# Minibinder variants against a YhcH/YjgK/YiaL family protein

The binder covers a patch of strands and loops on its target, a YhcH/YjgK/YiaL family protein from Negativicutes. Lysines and glutamates lie there among prolines and aromatic side chains. The 64-residue helical minibinder meets this surface mainly through its third helix and the loop leading into it. All structures and binding effects described here come from computation, not experiment.

Target sequence: MILGHVDNLEQEGKFLPPALVKGLQYLKNNRFSEMSPGRYDIDGDALYAMVSEYETKPKAEKKPETHAVYADIQYIAAGEEVIGFGVRTAAMVVTEDRLKEKDVVFYAAVEKETEIKLSAGMYAVFFPWDVHRPGCEAGTKSTVRKVVLKVKMSQLG

Starting binder: QPFPPFEESAELLRAEYAKAKAAGKATRDEMRAKLYEILGEFTGSADEDFAESVLERVFREAAQ

The two are predicted to dock like this:
Amino acid sequence: MILGHVDNLEQEGKFLPPALVKGLQYLKNNRFSEMSPGRYDIDGDALYAMVSEYETKPKAEKKPETHAVYADIQYIAAGEEVIGFGVRTAAMVVTEDRLKEKDVVFYAAVEKETEIKLSAGMYAVFFPWDVHRPGCEAGTKSTVRKVVLKVKMSQLG
Amino acid sequence: QPFPPFEESAELLRAEYAKAKAAGKATRDEMRAKLYEILGEFTGSADEDFAESVLERVFREAAQ
């Protein structure tokens, strides 16, 4: 898991794979306040953005998840949100495995879950071994404009 | 299956909202259930976030 801010991309990018830097540059160079929710291709299926706007919910209503084909770059364009995080272990209980169809696995819980608070300009990178529970309230409900970049893992490396 | 584009999804939900409002059943939870029926199966939190974006548009419009 990587936690950063697009204002520091010039410095952070020196230590990141080119495919992550490409995605982070897209986040820095675009304004998302007027974009319709939905999918935007940056480089076909190798790199695409999903734009959304929603209200955060209590953590208990959100499901911890992982992906295998794609890494997530979760970026807050406006508002604030908590993302629950834990490193995946063999002891974690899978509640639903849709890996083949949908590139997602859901988990029952994340013990000793780390809460990561994000606000506008911040991003978090979740690799396939990073269990994440996005969309959680940061104390109170917030309207969030979110951009999730999907970076194909074959581009990393 | 890809979801209908955002504006089309919002149009579909507006139609359901009007029916539900006439029946006195246009709560956010009831409309979310209708939207999930329209959109179909979700592939994780990003698809849920799209659905919530559609709900927010329609309920914001209704509040104006």

Every change is in the binder. Each design is made from, and compared with, the parent sequence, meaning the best one so far.

## 1. F6->P

F6, in helix 1, rests against target P37. With proline there, the design is predicted to bind worse. No reliable bound structure emerges, possibly because proline removes the aromatic contact and constrains the backbone. F6 stays.

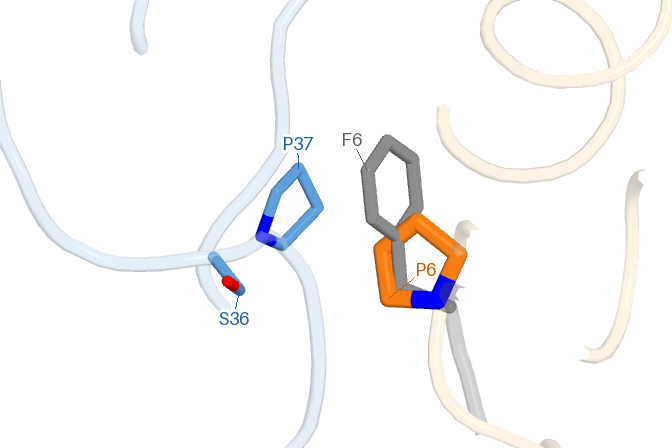
F6->P near target S36 and P37, with the old side chain gray, the new one orange and target residues blue. Throughout, dashed lines are the polar contacts of just the one model drawn; the discussion ignores those that don't recur across predictions.

## 2. T43->E, S45->K, E48->D

Loop residue T43 leans on target K102. In helix 3, S45 hydrogen-bonds to target E65 and touches P134, while E48 forms a salt bridge with target K62. The modelled interaction gets weaker, and the changes are dropped. The binder's placement is uncertain; losing the serine's hydrogen bonding may matter, but the changes cannot be separated.

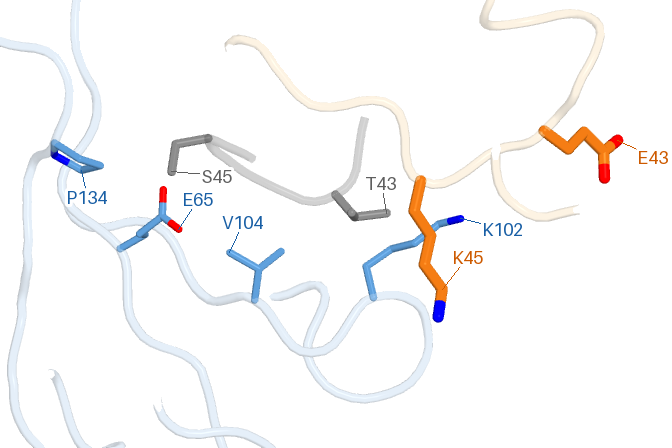
S45->K and T43->E laid onto the parent's pose, with target E65, K102, V104 and P134.

## 3. F42->Y

F42 sits in the loop before helix 3 and has no lasting contact with the target. Predicted binding is about the same with tyrosine. The added hydroxyl finds no target partner, and F42 is kept.

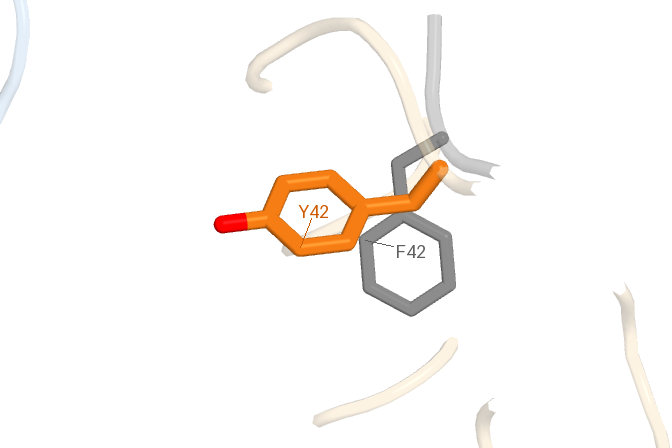
F42->Y, with no target residue close enough to draw.

## 4. T43->D, E52->I, S53->R

T43 touches target K102, and E52 in helix 3 pairs with target K57. Its neighbour S53 lies against target P37 and hydrogen-bonds to the backbone of target E53. This design is predicted to bind far worse and is discarded. It has no dependable pose, perhaps because it removes a salt bridge and puts a long arginine where a small serine fits.

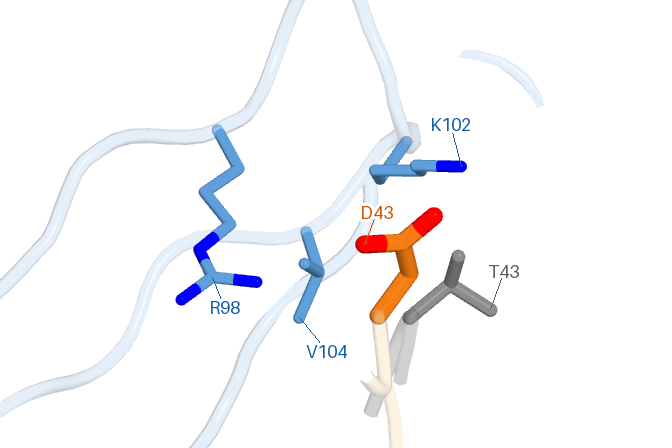
T43->D laid onto the parent's pose, with target R98, K102 and V104.

## 5. E56->L

E56, in helix 3, holds its negative charge close to that of target E55. The modelled interaction gets much stronger, and L56 enters the parent sequence. The leucine lies against target E53 and E55, and salt bridges appear from binder R28 to target E55 and from binder E48 to target K57. Leucine probably relieves the repulsion while covering the nonpolar stems of the glutamates.

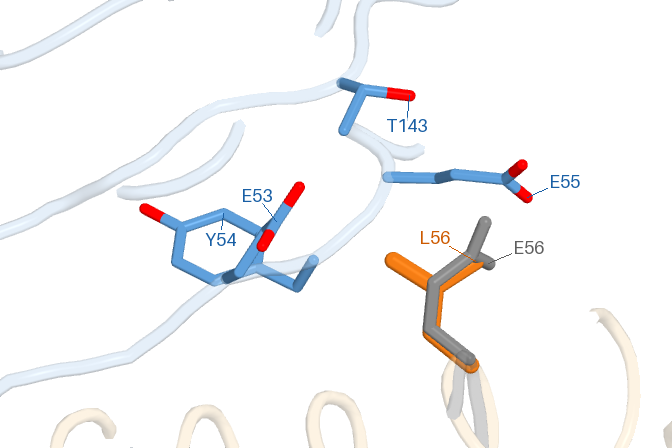
E56->L with target E53, Y54, E55 and T143.

## 6. F42->Y

In the parent sequence carrying L56, F42 still has no regular target partner. Tyrosine again leaves the modelled interaction essentially unchanged. It makes no lasting contact either and is not adopted.

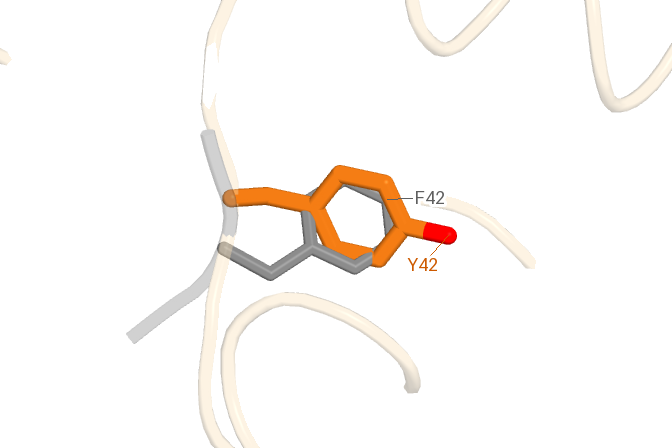
F42->Y, with no target residue near enough to show.

## 7. S9->A

S9 lies in helix 1 without engaging the target. The design is predicted to bind about as well as the parent sequence, so S9 remains. Alanine generally suits a helix, but here it adds no interface contact.

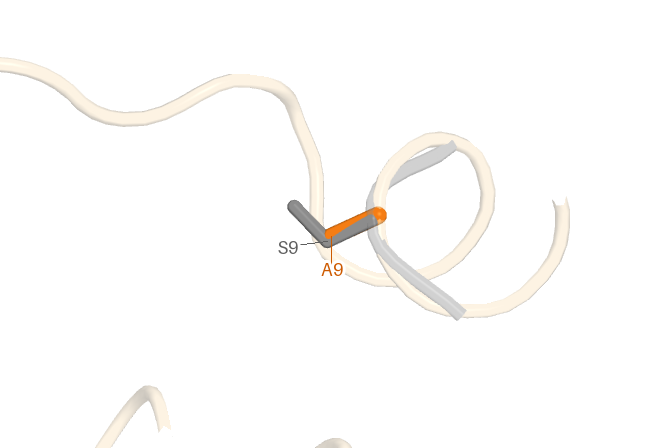
S9->A, with no target residue within drawing range.

## 8. E7->Y

E7, also in helix 1, only grazes target S36. Predicted binding hardly moves. Tyrosine does settle against that serine, but a contact at the rim seems to be worth little, and E7 stays.

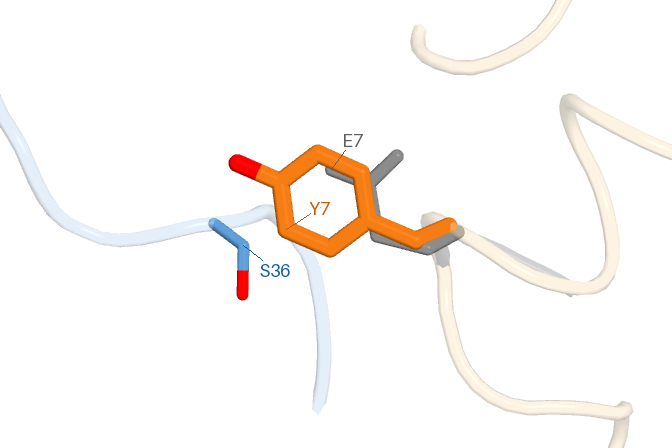
E7->Y beside target S36.

## 9. E48->Y, S53->E, R60->K

Along helix 3, E48 pairs with target K57 and K62, S53 meets target P37 and the E53 backbone, and R60 forms a salt bridge with target E53. The modelled interaction gets much weaker, leaving the parent sequence in place. No trustworthy pose is found. Lost lysine pairing and a new negative charge near target E53 are both plausible causes.

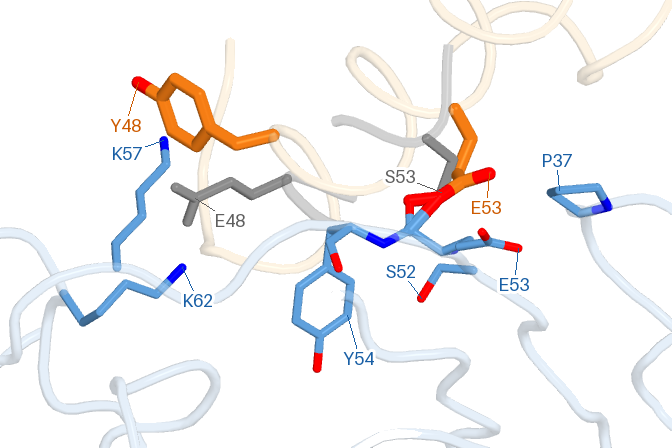
S53->E and E48->Y with target P37, E53, K57 and K62.

## 10. E52->A

E52 forms a salt bridge with target K57. With alanine, the design is predicted to bind far worse and is set aside. The binder cannot be placed with confidence. Since alanine is comfortable in a helix, the missing charge pair is a likelier cause than a damaged fold.

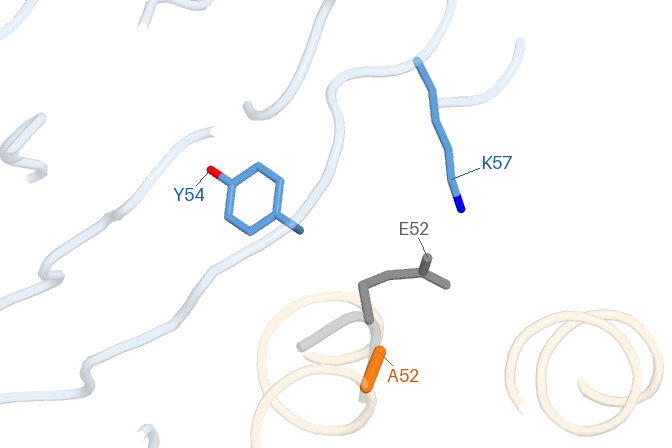
E52->A with target Y54 and K57.

## 11. Y36->R

Y36, in helix 2, has no persistent target contact. The modelled interaction stays about level, and Y36 is retained. Arginine does not engage the target either. A salt bridge appears elsewhere, between binder D47 and target K102, without an evident benefit.

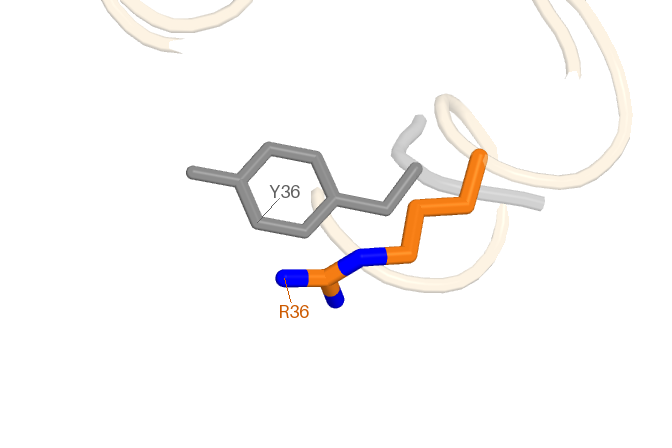
Y36->R, with no target residue close enough to appear.

## 12. F42->N, D49->V, E52->Y

F42 has no steady partner, D49 rests on target Y54, and E52 pairs with target K57. This combination is predicted to bind much worse and is not kept. Its bound position is unresolved. Losing E52 could be enough, as design 10 suggests, although the other changes may add to the cost.

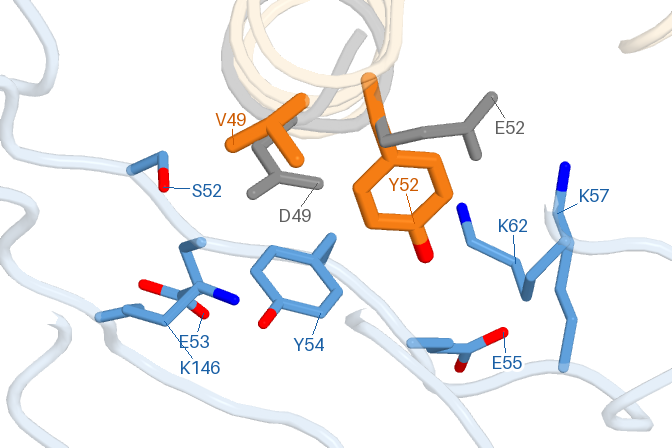
D49->V and E52->Y with target Y54, K57, K62 and K146.

## 13. S53->L

S53 sits against target P37 and hydrogen-bonds to the backbone of target E53. The modelled interaction gets far weaker with leucine, so serine stays. No convincing complex results. A leucine side chain cannot make that hydrogen bond and is probably too bulky for such a close approach to the strand.

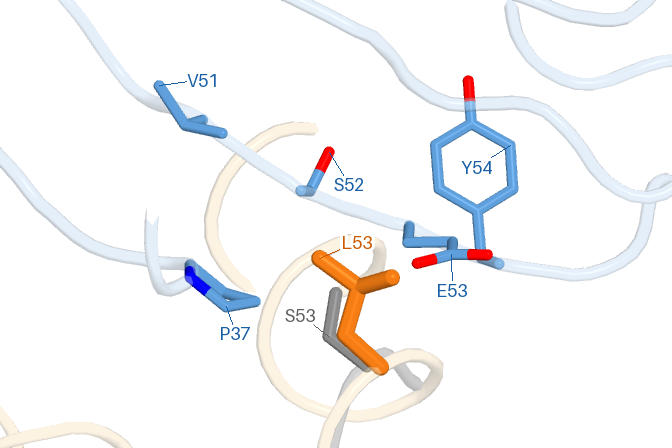
S53->L laid onto the parent's pose, with target P37, S52, E53 and Y54.

## 14. F50->L

F50, in helix 3, covers target P37 and G38. Predicted binding is much the same, and the parent sequence keeps F50. Leucine holds those contacts and also reaches target M50. Elsewhere, binder E7 gains a hydrogen bond to target S36, and binder E41 loses its salt bridge to target R98. This spot appears to accept a hydrophobic side chain with or without a ring.

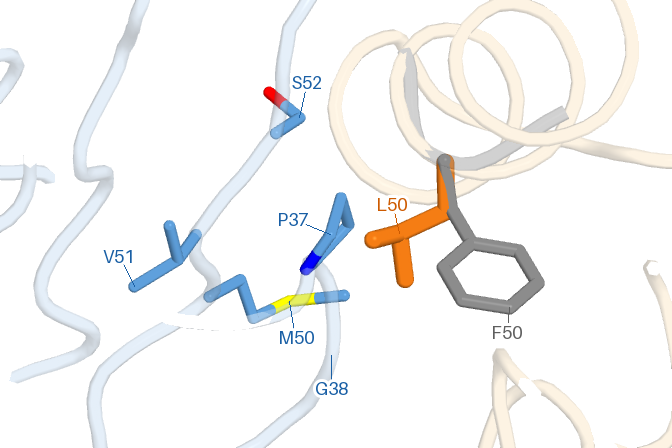
F50->L with target P37, G38 and M50.

## 15. G44->D

G44, in the loop just before helix 3, brushes target E65, V104 and F106. The design is predicted to bind better and becomes the parent sequence. Aspartate fits against target H67 and V104 and forms a salt bridge with target K150. These gains apparently outweigh its closeness to the like charge of target E65.

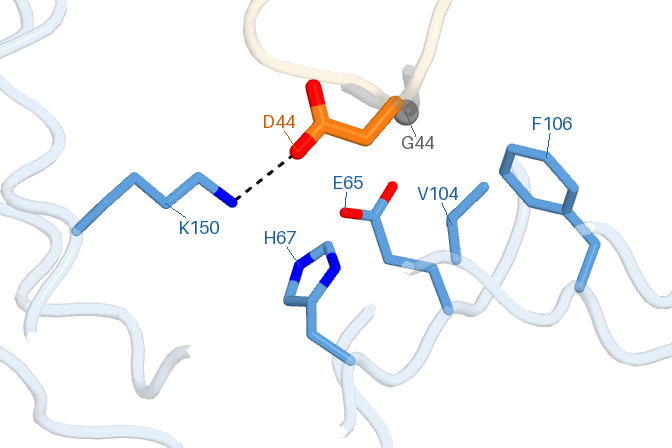
G44->D with target E65, H67, V104, F106 and K150.

## 16. E41->D

Loop residue E41 pairs with target R98. Shortening it makes no clear difference to the modelled interaction, and this design is not carried forward. Aspartate keeps the salt bridge, which suggests that either acid can reach. Binder S45 also picks up contact with target P134.

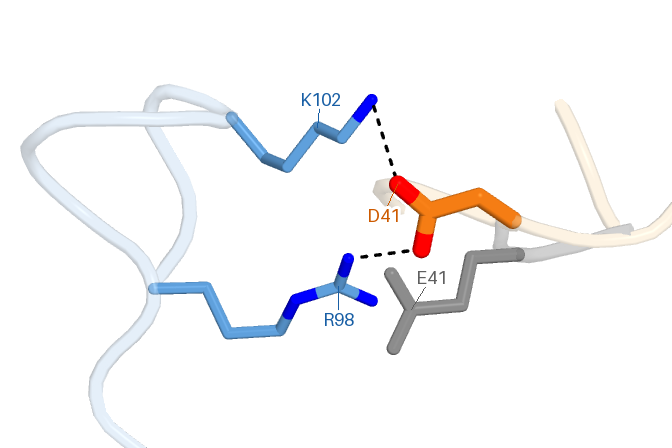
E41->D with target R98 and K102.

## 17. R32->I, T43->V, D44->W

R32, in helix 2, lies near the like charge of target K57, and T43 rests on target K102. D44 touches target H67 and V104 and pairs with K150, close to target E65. The design is predicted to bind far worse and is dropped.

The binder shifts: I32 has no steady partner, V43 only skims target K102, and W44 lies against that lysine. Binder R28 loses its salt bridge to target E55 and approaches the like charge of K57. Binder E41 parts from target R98, and binder S45 loses its backbone hydrogen bond to target E65. The bulky tryptophan may displace the loop, but it is not tested alone.

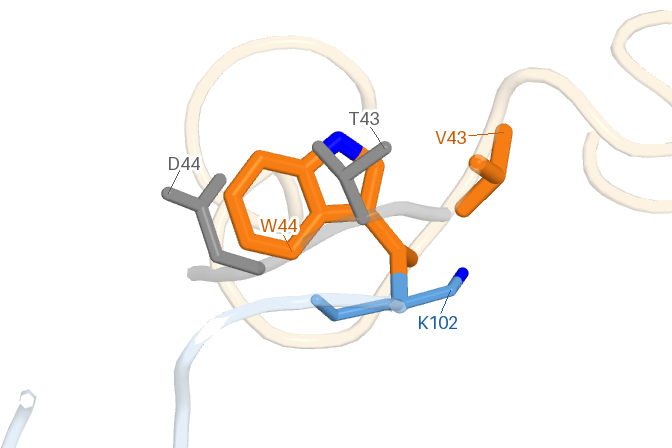
D44->W and T43->V beside target K102, with the old binder laid onto the new pose.

## 18. D29->E, E41->D, F42->V

Neither D29 in helix 2 nor F42 in the loop holds a target contact, while E41 pairs with target R98. The modelled interaction gets stronger, and all three changes join the parent sequence.

D41 keeps the salt bridge and adds a backbone hydrogen bond to target K102, while E29 and V42 have no steady partners. Binder T43 now reaches target R98 and F106, and binder S45 touches target P134. Binder A46 loses contact with target M50, as does binder E48 with target K57. The loop may seat more closely, but E41->D alone is neutral in design 16, so the gain can only be assigned to the combination.

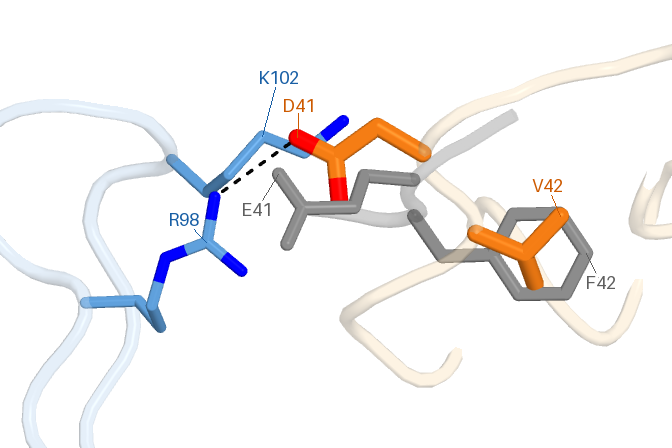
E41->D and F42->V with target R98 and K102.

## 19. S53->L, L56->F, R60->V

S53 meets target P37 and the E53 backbone, L56 lies on target E53 and E55, and R60 pairs with target E53. The resulting design is predicted to bind much worse and is rejected. It yields no reliable pose. S53->L does comparable harm alone in design 13, so little can be concluded about the other changes.

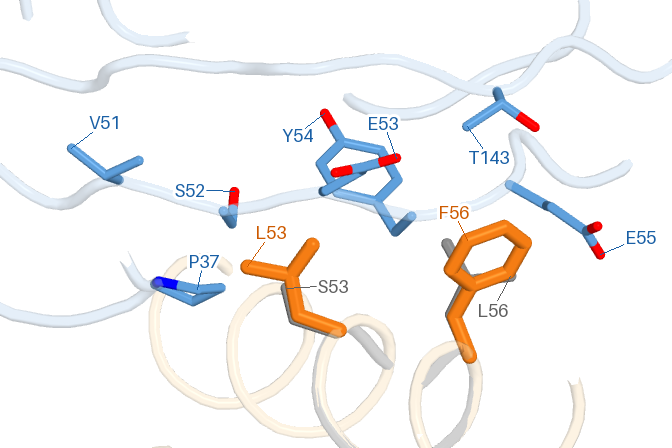
S53->L and L56->F laid onto the parent's pose, with target P37, E53, Y54, E55 and T143.

## The resulting binder

Design 18 is the best overall and is predicted to bind far better than the starting binder. It carries D29->E, E41->D, F42->V, G44->D and E56->L, and its interface is modelled with confidence.

Final sequence: QPFPPFEESAELLRAEYAKAKAAGKATREEMRAKLYEILGDVTDSADEDFAESVLLRVFREAAQ

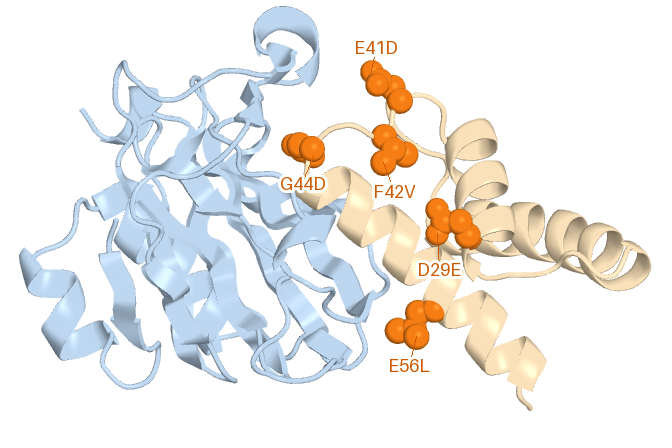
The whole final complex, with the target pale blue, the binder pale orange and side chains that differ from the start as orange spheres.

## What this target wants from a binder

In helix 3, the predictions favor a glutamate at position 52 facing target K57, a small hydrogen-bonding serine at 53 against the target strand, and leucine rather than an acid at 56, over target E53 and E55. Position 50 covers target P37 and G38 about equally well with phenylalanine or leucine. In the final model, binder D47, E48, D49 and R60 pair with target K102, K62, K146 and E53 respectively, though none is changed alone. In helix 1, phenylalanine is preferred to proline at position 6.

In the loop, the predictions favor an acid at 41 for target R98 and aspartate over glycine at 44. D44 still touches target V104 in the final model, although its contacts with target H67 and K150 do not persist. Beside it, binder T43 rests on target R98, K102 and F106, and binder S45 hydrogen-bonds to target E65. Every design that replaces either is predicted to bind worse, but always alongside other changes.

The predictions argue against removing the charge at binder position 52, enlarging 53 or placing an acid at 56, and, less certainly, against a bulky residue at 44. Single changes at binder positions 7, 9, 36 and 42, at or beyond the edge of the interface, make little difference to predicted binding.